The starting design is a helical minibinder that lays its first helix across a largely hydrophobic patch on a nuclear transport factor 2 family protein from Streptomyces, with support from its third helix.

Target: MTDDKLRWLVDRTEISETITRYFNALDLRDWPAMRATLYDTLELDFSELFGDPRAMIDSDAFIEFGRPLMGGFRATQHISPNHVITIDSDGDSAEATAYMYAWHAVDAPDGVENTYTLRGSYDISMRRTEDGWRMSRLCMHVWDEAGSKDVFRISRERYDSLHAATS

Starting binder: QKELTEEEVRSLIAPGYMLAAFENGFNPSSITESELEALKNSDTKTGKMMYYGIRYFQGDDDDKEEIAEELKEAL

Backbone model:
Amino acid sequence: MTDDKLRWLVDRTEISETITRYFNALDLRDWPAMRATLYDTLELDFSELFGDPRAMIDSDAFIEFGRPLMGGFRATQHISPNHVITIDSDGDSAEATAYMYAWHAVDAPDGVENTYTLRGSYDISMRRTEDGWRMSRLCMHVWDEAGSKDVFRISRERYDSLHAATS
Amino acid sequence: QKELTEEEVRSLIAPGYMLAAFENGFNPSSITESELEALKNSDTKTGKMMYYGIRYFQGDDDDKEEIAEELKEAL
């Protein structure tokens, strides 16, 4: 009998699915679906983009502040395949690596760069909970950037305009 | 609980700092005194957390202690 292999196969499949749901939810701005992929706290490390602040973040707060950050883009696309998954010997935690392709687009005047793309990898930690596997750490490694970082400012201005008009 | 640990403070303000960084070319130290004052006086939780994030991650140990106290009352 290969109960250990079956358990591993089920667990690695659920981990890979959870990572996929996180990035799909982000691009669809399905904040409840995105929150459901996260542990109660998230170790976030984007220091390769802008230095420290690696921090343990309350996942509800992460979603709350991610909404204005990402909400004004015309579109985003996070494609993060190439999952390599290692499950801890007691079966309750795991580490994964994935590739990073994170594309962001705004509406901008002709002649103004309207996209920004990150390429690299993620280091991801996962925790088993009573509700399934959840992401507890996301660390970004940046190999290449293309386009204009100004799209984030443009996105935020659009988000604020939309919510001032409807709030 | 009653007192926020350093980890709890970082947990609350780091998202605001990151938002500020992304909006300012990944360099929140480029934010002017005028812009920082506007964040300080913001009516929104987001603006206030950006303000506290910039002060916390760019300040010294004395600033961090003051921020922990102020943060308990700002939200």

The binder's Met18 and Phe22 sit against target Phe50 and its neighbours, Ser11 hydrogen-bonds to the backbone of a target strand, and Glu23 pairs with target Arg156. Nothing here was made or measured, so all structures and binding effects are predictions. Each candidate is compared with the template, meaning the best design so far.

E7F+S11M+M18I+F22V is predicted to destabilize the complex severely. No reliable pose emerges, and with the Ser11 hydrogen bonds and both central hydrophobic residues disturbed together, no single substitution can be blamed.

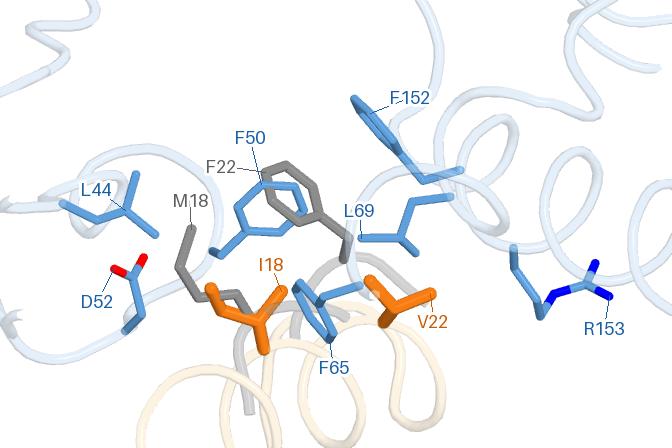
F22V and M18I near target Phe50, Phe65 and Leu69, with old side chains gray, new ones orange and target residues blue. In every panel, a dashed line is a polar contact in that particular model; some don't hold up in repeat predictions, and the text doesn't count them.

With E7I+P15I, predicted affinity increases greatly, and this becomes the template. Ile15 keeps the proline's contacts with target Ile57 and Phe65 and adds Ala61, while Ile7 only grazes the target. Replacing a mid-helix proline plausibly improves both helix and packing, though the pair is not separated.

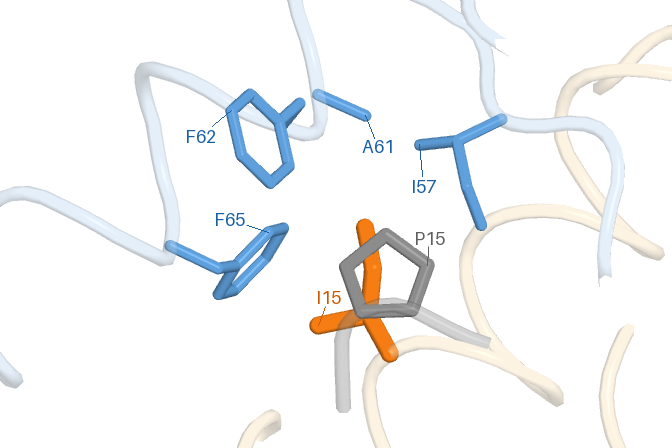
P15I beside target Ile57, Ala61 and Phe65.

S11W+L12V+M18W+T46E is a much poorer predicted binder and has no dependable pose. Ser11 and Met18 both lie close against the target, so tryptophans may simply not fit.

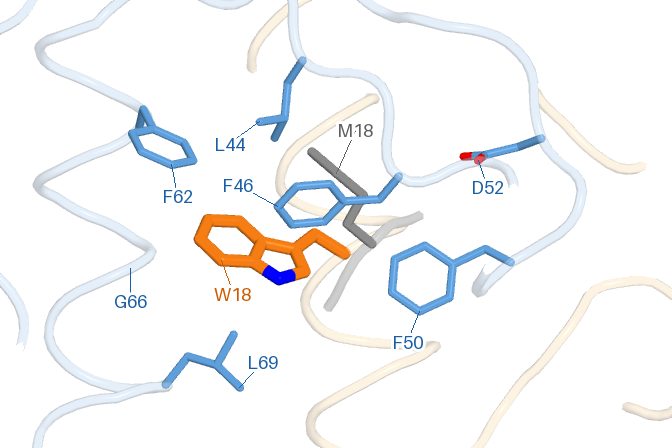
M18W, overlaid on the earlier pose, among target Leu44, Phe46 and Phe50.

R10Q+Y17F leaves predicted affinity about level, so the template stays. Neither residue at position 10 makes a lasting contact, and Phe17 rests on target Asp52 as the tyrosine did, suggesting the hydroxyl matters little.

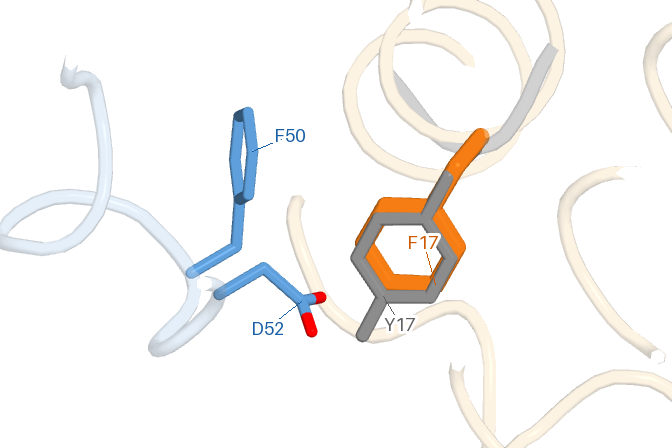
Y17F beside target Phe50 and Asp52.

Y17F+F22I underperforms badly in silico. Ile22 keeps target Phe50, Leu69 and Phe152 and gains Arg153, but no longer reaches Phe46, and the binder's Ile15, Ala21 and Phe26 also lose contacts. Since Y17F seemed harmless before, the smaller residue at 22 is the likelier cause in this setting.

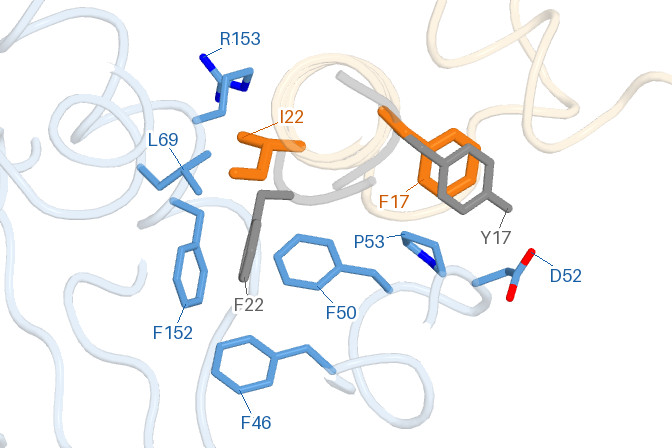
F22I and Y17F with target Phe46, Phe50, Asp52 and Phe152.

For A21D+F57M, predicted affinity decreases sharply and the pose becomes uncertain. The binder's Ala21 was against target Phe50, a probably unfavourable place for a charge, and its Phe57 ring was covering target Pro53.

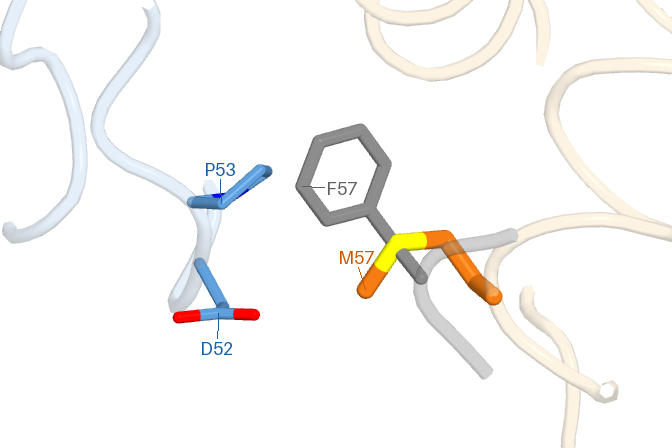
F57M next to target Asp52 and Pro53.

Y17F+F22I+E37Q+K45E also falls far below the template in silico. There is no trustworthy pose to interpret, but it repeats an unfavourable pair and replaces Lys45, which lay on target Phe65.

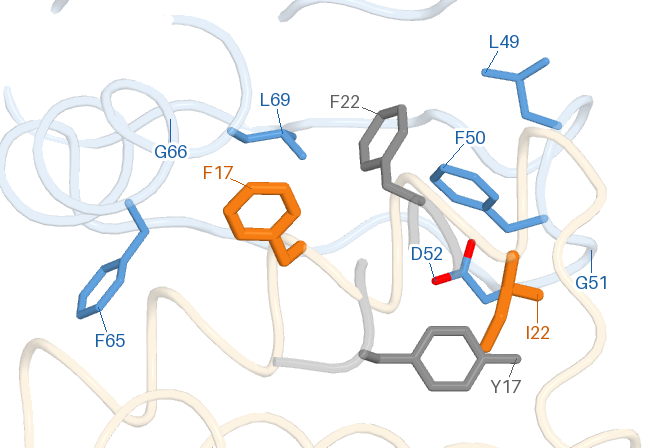
F22I and Y17F, overlaid on the earlier pose, near target Phe50, Asp52 and Leu69.

F22I+F26G+T46E+M50R is predicted to stabilize the complex, and all four substitutions carry forward. The binder's Glu46 forms a salt bridge with target Arg156, where threonine only packed, and its Lys45 regains one with target Glu64. These may offset the packing lost at Ile22 and Gly26, and the like charge that binder Arg50 brings near Arg156. Evidently the effect of F22I depends on its company.

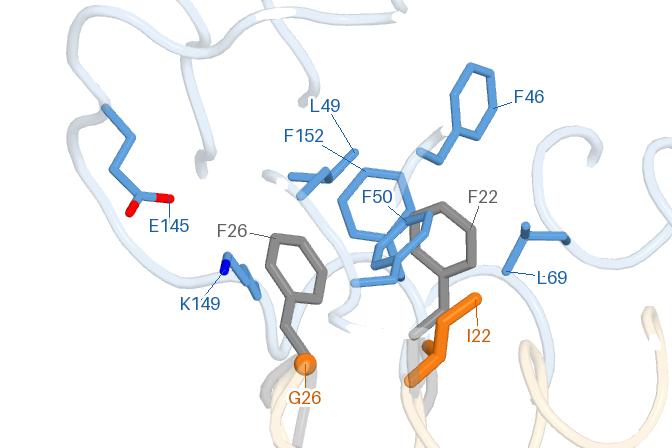
F22I and F26G facing target Leu49, Phe50, Lys149 and Phe152.

E23D+G25D+P28Y+M49L is a far poorer predicted binder. Asp23 and Asp25 make salt bridges with target Arg156 and Lys149, and binder Leu49 keeps the methionine's contact with target Phe65. Tyr28 loses the proline's touch on target Gly51, and Ile7 leaves target Met56, but the contacts hardly explain so large a drop.

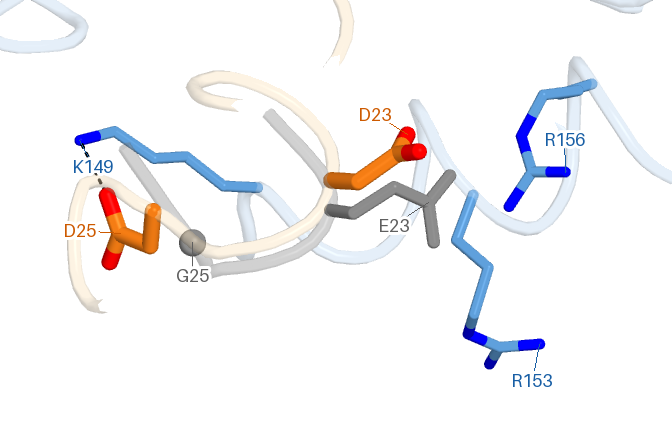
G25D and E23D near target Lys149, Arg153 and Arg156.

K45E+E70Q is predicted to destabilize the complex strongly. Lys45 paired with target Glu64 and lay on Phe65, whereas Glu45 puts acid beside acid. Binder position 70 stays clear of the target, so the charge reversal is the probable cause.

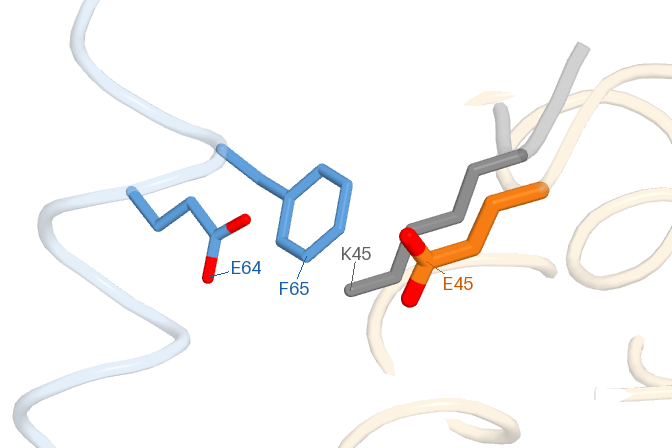
K45E beside target Glu64 and Phe65.

R10Q+P28A outperforms the template in silico and replaces it. Gln10 now brushes target Met56 and Ile57, Ala28 gives up target Gly51, and Ile7 settles onto target Thr41, Ile57 and Asp58. That closer seating may be the benefit, although Leu12 and Ile15 each shed some packing.

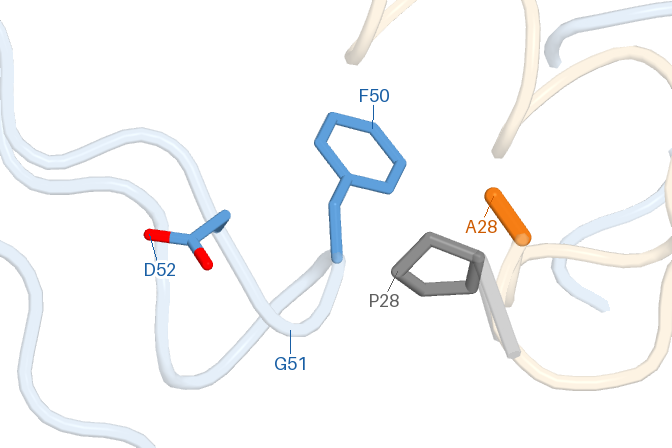
P28A near target Phe50, Gly51 and Asp52.

Predicted affinity decreases steeply with S11D+F57Y, and the binder shifts. Ser11 hydrogen-bonded to the backbone of target Asp58, but Asp11 bonds to Met56 instead, and Ile7 loses much of its packing. Binder Tyr57 keeps target Pro53 but not Asp52. An acid at 11 may be pushed away by Asp58.

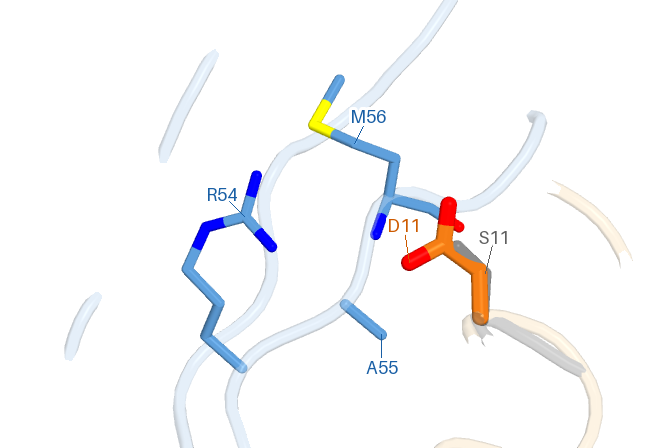
S11D near target Arg54, Ala55 and Met56, with the old binder overlaid on the new pose.

A14T+A21S+G26F+I54V underperforms by a wide margin in silico. Restored Phe26 packs on target Leu49, Phe50, Lys149 and Phe152, and Ser21 still meets Phe50. However, Thr14 moves from target Pro53 to Ala55 and Ile57, while Met18 loses target Phe46 and Pro53. The central packing may matter more than the added loop contact.

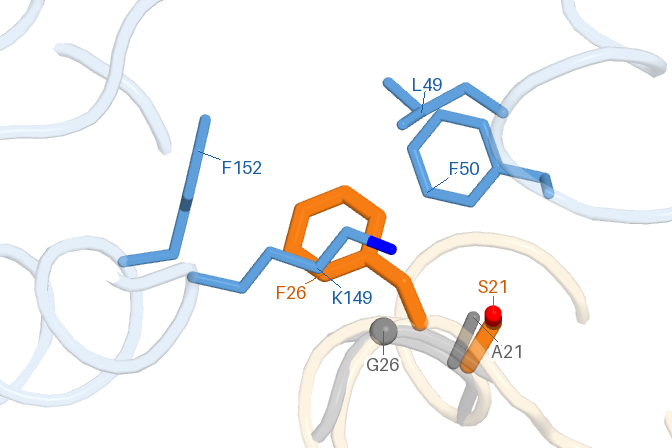
G26F and A21S with target Leu49, Phe50, Lys149 and Phe152.

A14W+I15F+M18L+F57H is a much poorer predicted binder. Trp14 spreads over target Leu44, Phe46 and Phe62 and hydrogen-bonds to Asp52, but Leu18 reaches only Phe50 and Leu69. Phe15 trades target Ala61 for Leu69, and His57 bonds to the target's Gly51 backbone. The tryptophan seems to take over space that Met18 filled better.

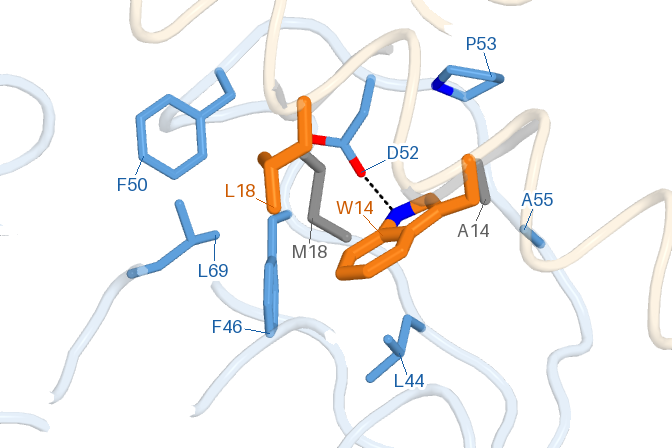
A14W and M18L among target Leu44, Phe46, Phe50 and Asp52.

I22V+F57R makes essentially no difference to predicted affinity, and the template stands. Val22 retains target Phe50, Phe152 and Arg153, exchanging Phe65 for Leu69. Binder Arg57 still lies along target Asp52 and Pro53 and adds a hydrogen bond to the Gly51 backbone, so both positions appear to have some latitude.

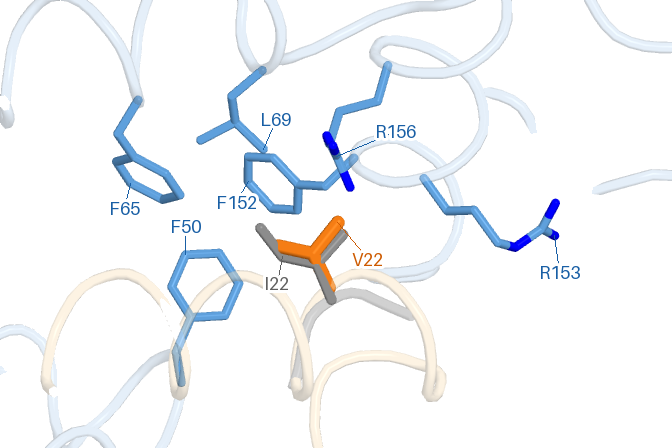
I22V facing target Phe50, Phe65, Leu69 and Phe152.

S11M+M18L is predicted to destabilize the complex greatly, leaving no credible pose. Methionine lacks the hydroxyl of Ser11, and branched leucine may not follow the flexible Met18 in between target Leu44, Phe46 and Phe50.

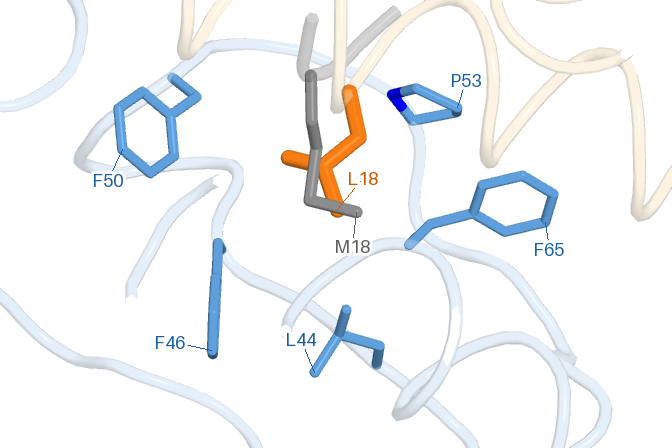
M18L among target Leu44, Phe46, Phe50 and Phe65.

With S11I+A14L, predicted affinity again decreases heavily, and the pose is unresolved. Ser11 and Ala14 sit a turn apart, against target Ile57 and Pro53 respectively, so larger side chains probably hold the helix off the surface.

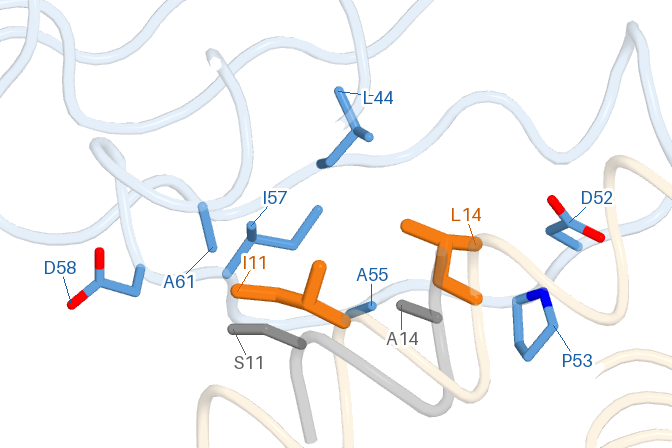
S11I and A14L near target Pro53, Ile57 and Asp58.

The best design is therefore the template reached with R10Q+P28A. It carries E7I+R10Q+P15I+F22I+F26G+P28A+T46E+M50R, has a confidently modelled interface, and is a far better predicted binder than the start.

Final binder: QKELTEIEVQSLIAIGYMLAAIENGGNASSITESELEALKNSDTKEGKMRYYGIRYFQGDDDDKEEIAEELKEAL

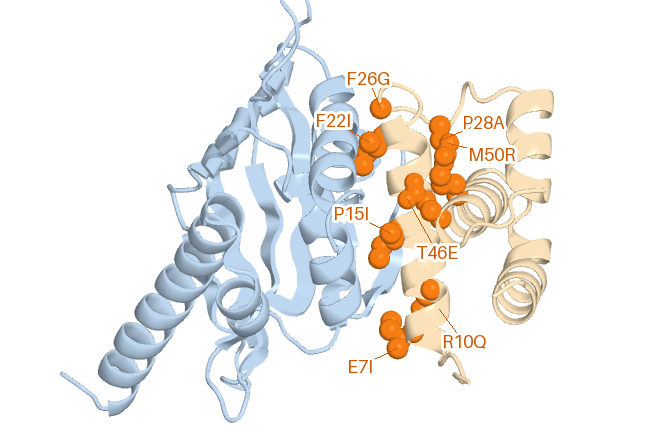
The final complex, with the target pale blue, the binder pale orange and side chains that differ from the start as orange spheres.

For this target, the predictions favor a closely seated helix with moderately sized hydrophobic side chains. On the binder, that means Ile7 over target Met56 and Ile57, Ile15 on Ala61 and Phe65, Met18 among Leu44, Phe46 and Phe50, and isoleucine or perhaps valine at 22 against Phe50 and Phe152. Between them, the predictions favor small residues: Ser11 for its hydrogen bond to the target's Asp58 backbone, with Ala14 and Ala21. Every candidate that changes 11, 14, 18 or 21 fares far worse in silico, though always alongside other substitutions.

Around the edge, the predictions favor binder Glu23 and Glu46 facing target Arg156, lysine at 45 near target Glu64, and phenylalanine or possibly arginine at 57 along target Asp52 and Pro53. They argue against bulk at 11 and 14, polar residues at 21 and an acid at 45, and extra salt bridges or aromatic contacts alone do not ensure a better predicted binder.